Mutations in a minibinder designed against the toxin RelE

The target was the bacterial addiction module toxin RelE.

Target sequence: MIWKIKFTQHAEKQFSKLDKNIQKKILAYLKEMASKSNPRSKGKALSHNMKGLWRFRFGDYRMVCQLIDKELIVLVLKVGHRKNIYH

Starting binder sequence: EDEIDELLDDLIMLIEILLEEDIKNAEISPFLFDILYDLMKEFLKAAERKSKEKYERSAKEFFKKFVKYYKKGDYKKALKEIRKYGKKLKQ

Predicted starting complex, target first:
């Protein structure tokens, strides 16, 4: 099964401001995760409920996502950075 | 990294998501408040275990007010408390 990657309006704004190389790397990470039979395997659940929000890490970047199994959608709600440093 | 630092990062990101939805949507999904409730319980437990008195005190104060409004469905007042707490966390 292949999951589709979608962004909320806010997440898309934040994502578009990132360095283009970083955007490519984050998208590659998310696409690889979305191609797995268990896309939750690299994430952390932010609640008791496995159907809630999931946080994924790529270097100093964090992506908070909702995984919508019925639609096979990875919905990105937030892209954040612990440090405001690129490269 | 320290467990409390990771939880704090996650908490700040969740709070930012909630506040962004508030700016553009007068009604926020109860789903996001349920997640904040769970994450706050985990954060409080970690702060207590690690003797992080600064974080524990402010988190307990916030959580009492948040739970009061969250259980009543008064999401406007809950969001006001969330905004105040988020500012404290970033200081």
């Amino acid at each position: 099964m292949i999951w589709k990657i979608k962004f909320t309006q806010h997440a898309e704004k934040q994502f578009s401001k990132l360095d283009k190389n970083i955007q490519k790397k984050i998208l590659a990470y998310l696409k690889e995760m979305a191609s797995k039979s268990n896309p939750r395997s690299k994430g952390k659940a932010l609640s008791h409920n496995m159907k809630g929000l999931w946080r994924f890490r790529f270097g100093d970047y964090r992506m908070v996502c909702q995984l919508i199994d019925k639609e096979l959608i990875v919905l990105v709600l937030k892209v954040g950075h612990r440090k405001n440093i690129y490269h | 990294e320290d467990e409390i630092d990771e939880l704090l990062d996650d908490l700040i990101m969740l709070i930012e998501i909630l506040l962004e939805e508030d700016i553009k949507n007068a009604e926020i999904s109860p789903f996001l408040f349920d997640i904040l409730y769970d994450l706050m319980k985990e954060f409080l437990k970690a702060a207590e275990r690690k003797s992080k008195e600064k974080y524990e005190r402010s988190a307990k104060e916030f959580f009492k007010k948040f739970v009061k409004y969250y259980k009543k469905g008064d999401y406007k007042k809950a969001l006001k408390e969330i905004r105040k707490y988020g500012k404290k966390l970033k200081q």

Nothing was measured in the laboratory: all structures were predicted, and each effect was judged from the computed quality of the interface.

In round 1, I35F ranked worse than the starting design, which remained the reference. In the binder's second helix, I35 had rested against the target loop residues L46, S47, G52 and L53. Phenylalanine lost the L46 contact, suggesting that its rigid ring fitted this loop less well.

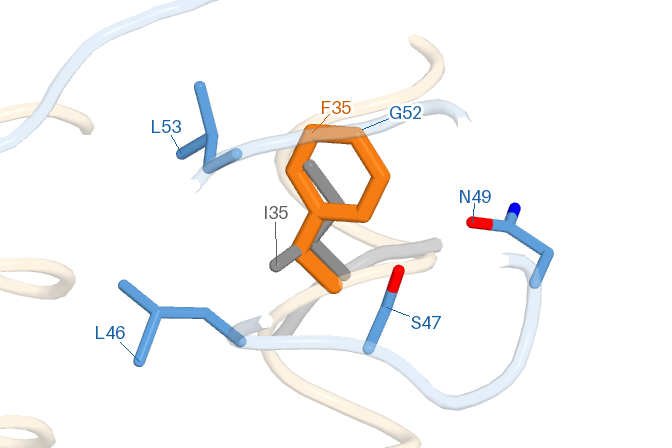
I35F beside target L46, S47, N49, G52 and L53, with the old side chain in gray, the new one in orange and target residues in blue. Dashes in these pictures mark polar contacts in a single prediction; a bond that most other predictions lack is treated as absent in the text.

Round 2 combined L8I and D34K, and the pair was computed to be favorable, becoming the new reference. Neither position, in the first and second helices respectively, touched the target consistently before or after. Binder D38 gained a hydrogen bond to the backbone of target H48, so the benefit may have been indirect and could not be assigned to either mutation.

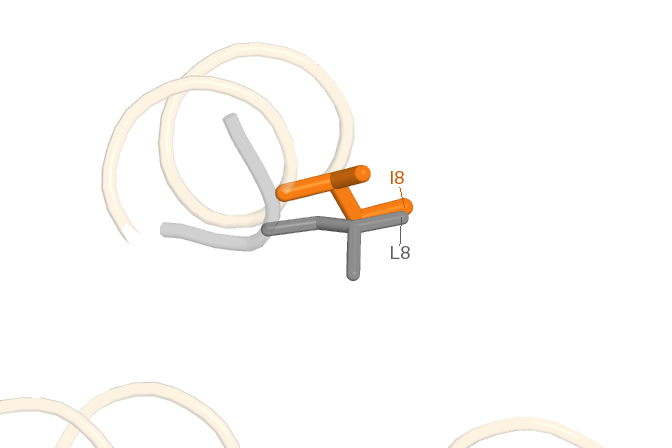
L8I, with no target residue close enough to be drawn.

K90Y, in round 3, was predicted to be damaging and was dropped. From the binder's fourth helix, K90 had grazed target Y86, whereas tyrosine found no lasting partner. The hydrogen bond from binder D38 to target H48 also disappeared, for no evident local reason.

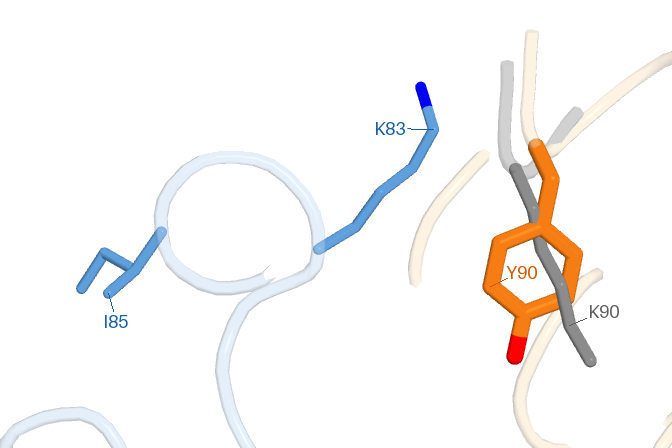
K90Y with target K83 and I85.

Round 4 introduced F31L and A59G, which together ranked worse and were discarded. F31, in the second helix, had lain against target G52 and L53, and leucine engaged neither. Binder I17 also lost target L77, and binder D38 lost S47 and its bond to H48. Position 59 made no regular target contact, but glycine can destabilize a helix, so either mutation could have contributed.

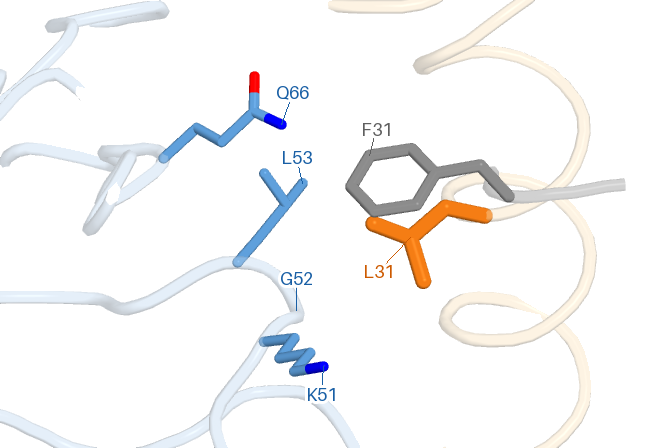
F31L with target K51, G52, L53 and Q66.

In round 5, L7K was computed to be unfavorable and was not kept. Leucine in the first helix had only brushed target K44, and lysine put a like charge beside it, making repulsion a plausible cause. Binder E42 lost its salt bridge to K44 and binder D38 its bond to target H48, although binder L32 gained contact with target L53.

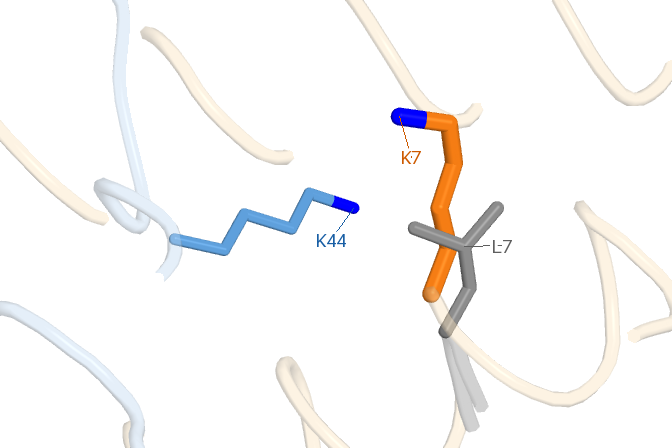
L7K with target K44.

The round 6 pair, E6T and K24A, ranked far worse and left the reference unchanged. In the first helix, E6 had formed a salt bridge with target R55, while K24 had only skimmed target Q9. The variant could not be placed reliably on the target. Removal of the acid seemed the likelier cause, but the mutations were not separated.

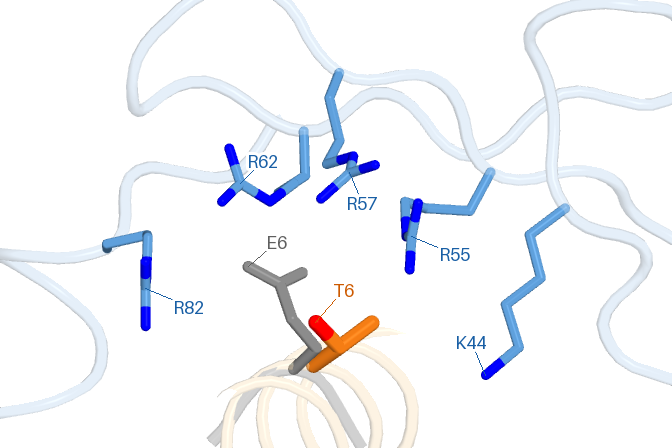
E6T, laid onto the earlier design's pose, with target K44, R55, R57, R62 and R82.

D9M was predicted to be advantageous in round 7, and this variant became the reference. In the first helix, D9 had made a salt bridge with target R82. Methionine instead nestled against target R82, I85 and Y86, and binder I8 also came into contact with Y86. Covering this partly nonpolar patch with a flexible hydrophobic side chain apparently outweighed losing both that salt bridge and the one between binder D10 and target K44.

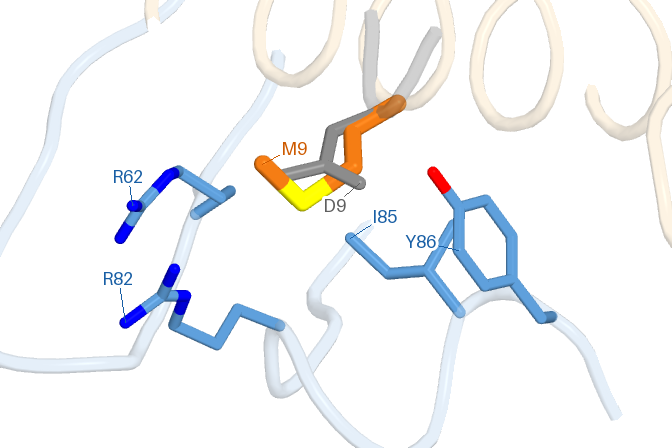
D9M with target R62, R82, I85 and Y86.

In round 8, R83K ranked about level with the reference and was not adopted. Neither side chain at this position in the binder's fourth helix engaged the target consistently, and the exchange preserved the positive charge.

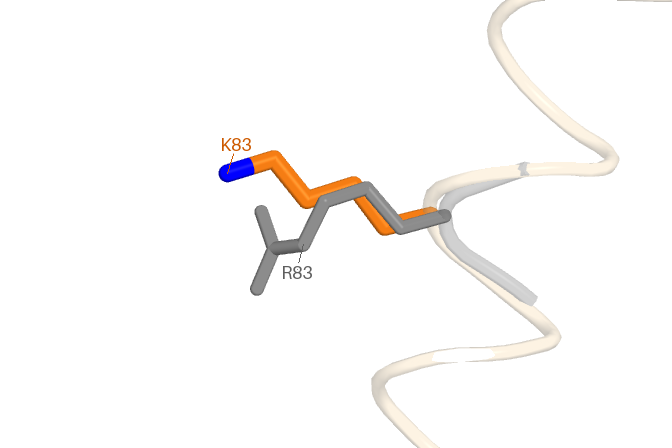
R83K, with no target residue near enough to be shown.

Round 9 tested E6R, which was predicted to be severely damaging and was rejected. In the reference, binder E6 formed salt bridges with R55, R57 and R62 on the target's strands. With arginine, no dependable binding arrangement emerged. Together with round 6, this suggested that the arginine cluster needed an acidic partner.

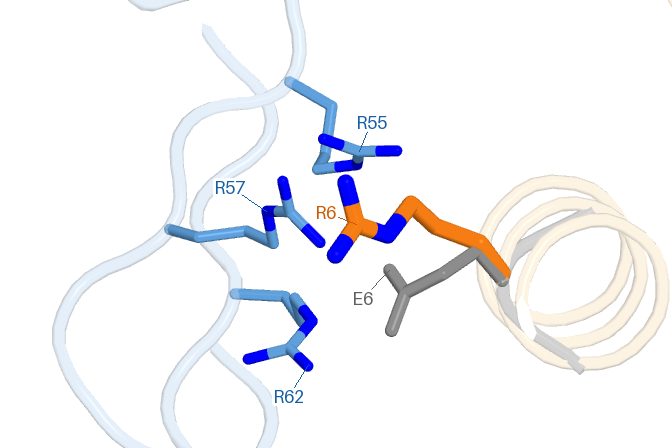
E6R, laid onto the earlier design's pose, with target R55, R57 and R62.

M13S, in round 10, ranked far worse and was set aside. From the first helix, M13 had reached across target R62, V64, K78, V79 and I85. Serine retained only K78, and binder E20 lost its salt bridge to that lysine. The short polar side chain probably left unfilled a surface formed by nonpolar residues and the aliphatic stems of basic ones.

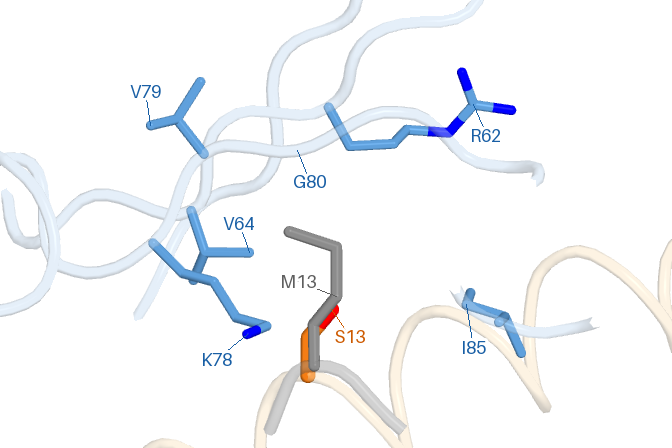
M13S with target R62, V64, K78, V79, G80 and I85.

In round 11, D38T with R83K was computed to be unfavorable and was not retained. D38, in the second helix, had sat against target S47 and H48, but threonine made only glancing contact with H48. Position 83 stayed out of contact, and binder D10 regained its salt bridge to target K44. Since R83K alone had been neutral, the weakened loop contact at position 38 was the more likely cause.

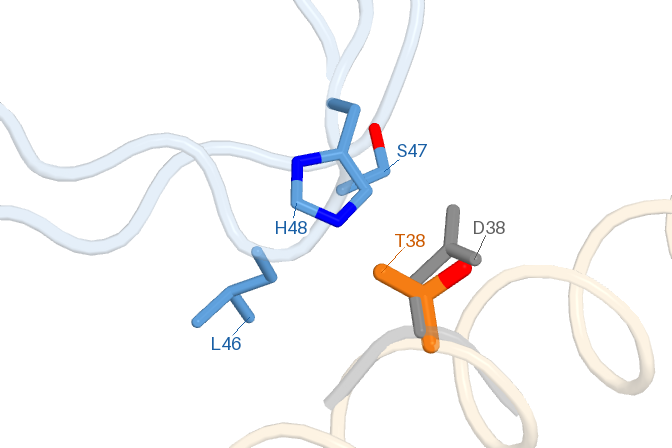
D38T with target L46, S47 and H48.

Round 12 paired M13L with E20K, and the variant ranked far worse and was dropped. No trustworthy complex was predicted to compare with the old contacts. Branched leucine might have fitted poorly where binder M13 had lain. Farther along the same helix, E20 had touched target H10 and formed a salt bridge with target K78, which lysine would be expected to repel. The individual contributions remained unresolved.

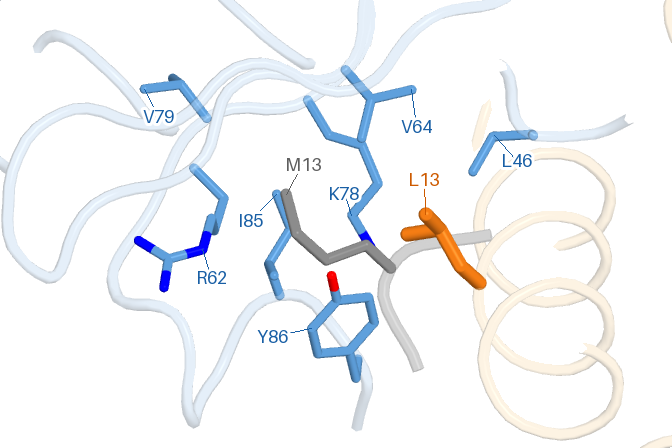
M13L with target L46, R62, V64, K78, V79, I85 and Y86.

I35F returned in round 13, on the current reference, and was computed to be strongly unfavorable and again discarded. Phenylalanine kept the isoleucine's contacts with target L46, S47 and L53 and added G52, so the contacts did not explain the decline. The L46 contact lost in round 1 was therefore no general explanation, although a poor fit of the bulky ring remained possible.

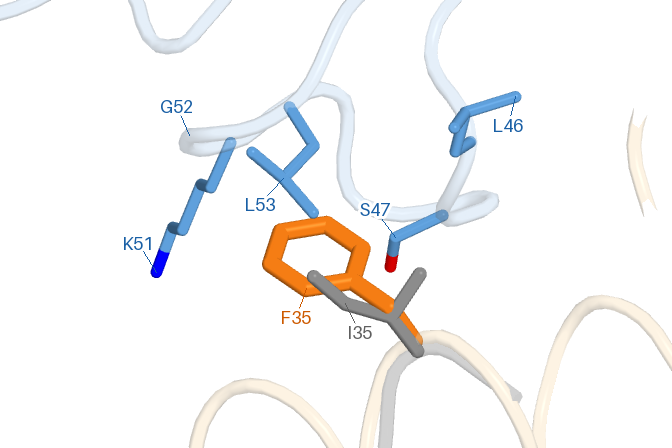
I35F with target L46, S47, K51, G52 and L53.

In round 14, E42W was predicted to be highly damaging and was not kept. E42, in the second helix, had formed a salt bridge with target K44, and the tryptophan variant had no convincing placement on the target. The large nonpolar ring may have been ill suited to this polar stretch of loop.

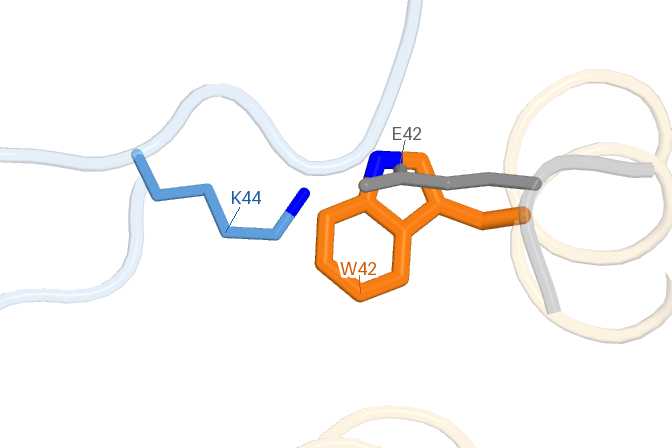
E42W, laid onto the earlier design's pose, with target K44.

F31Y, in round 15, was predicted to be tolerated, with no clear gain, so the reference stood. Tyrosine maintained the phenylalanine's contact with target G52 but not with L53. Set beside round 4, this was consistent with a preference for an aromatic ring against the glycine, although A59G confounded that comparison.

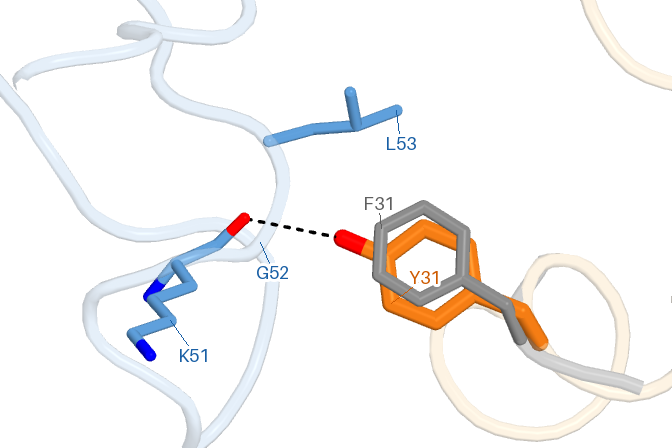
F31Y with target K51, G52 and L53.

Round 16 examined D10W, which ranked far worse and was rejected. In the first helix, D10 had touched target L46 while forming a salt bridge with target R55. The variant's position on the target was left uncertain. Tryptophan removed the charge and added considerable bulk, either of which could have disrupted this site.

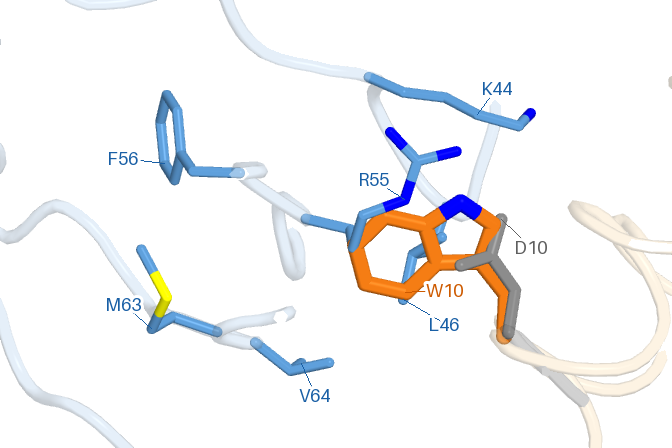
D10W, laid onto the earlier design's pose, with target K44, L46, R55, F56, M63 and V64.

In round 17, D38T with E42R was computed to be roughly neutral and was not carried forward. This time threonine preserved the contacts with target S47 and H48. Arginine gave up the salt bridge to target K44, but hydrogen-bonded to the backbone of target A45 and S47 and leaned on L46. These contacts may have offset the cost seen in round 11. The K44 salt bridge thus appeared replaceable, and its loss alone probably did not explain E42W.

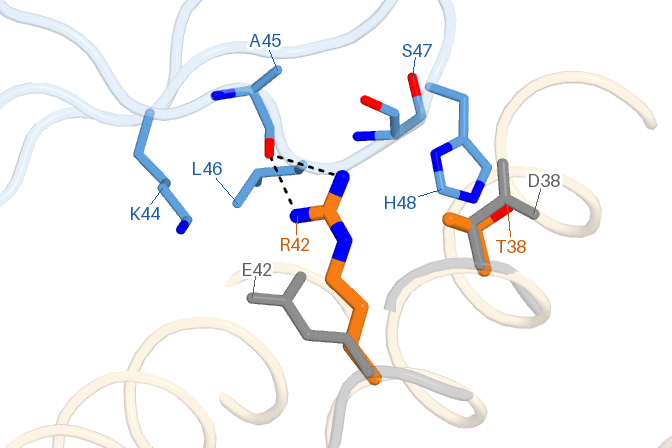
E42R and D38T with target K44, A45, L46, S47 and H48.

Round 18 combined E1D and I35S, which ranked about the same as the reference and did not replace it. The binder's first residue had no persistent target contact in either form. Serine at position 35 kept target L46 but lost S47 and L53, while binder D10 regained its salt bridge to target K44 and binder F31 reached target K51. At least in this pairing, position 35 accepted a smaller side chain more readily than it had accepted phenylalanine.

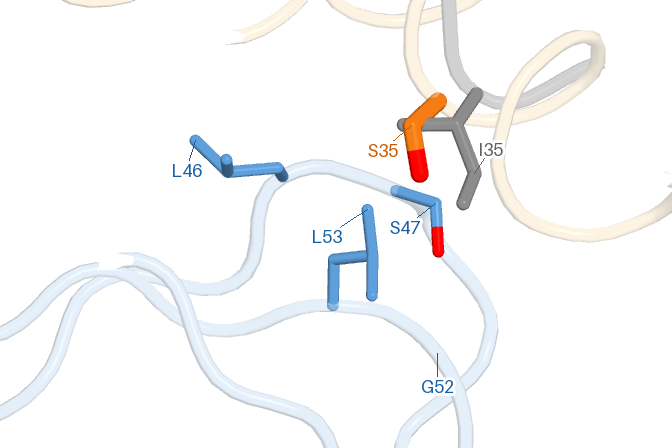
I35S with target L46, S47, G52 and L53.

The best design overall was the round 7 variant, carrying L8I, D9M and D34K. It ranked far better than the starting design, and its interface was predicted with confidence.

Final binder sequence: EDEIDELIMDLIMLIEILLEEDIKNAEISPFLFKILYDLMKEFLKAAERKSKEKYERSAKEFFKKFVKYYKKGDYKKALKEIRKYGKKLKQ

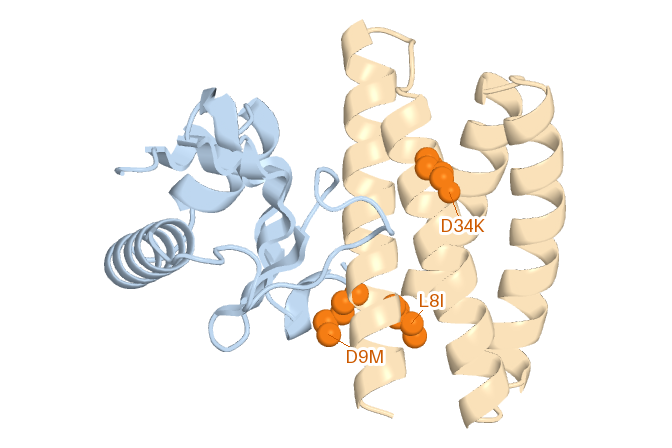
The final complex, with the target in pale blue, the binder in pale orange and side chains that differ from the start as orange spheres.

Overall, the predictions favored a first binder helix that combined acidic and nonpolar side chains. E6 faced target R55, R57 and R62, and D10 paired with R55. Methionine was preferred over aspartate at position 9, against target R82, I85 and Y86, and over serine at position 13, against the strand surface around target V64, K78 and V79. In the final model, binder I8, I12 and I17 extended the nonpolar contact, and binder E16 and E20 paired with target K78, although their separate contributions to the interface were not tested.

Along the target loop from K44 to L53, the predictions favored a binder with an aromatic residue at position 31, a modestly sized one at 35, aspartate at 38 and glutamate at 42. Threonine at 38 was tolerated when paired with arginine at 42. They argued against phenylalanine at 35, tryptophan at 10 or 42, tyrosine in place of K90, and positive charge at 6 or 7, and possibly 20, where the binder met the target's own basic residues.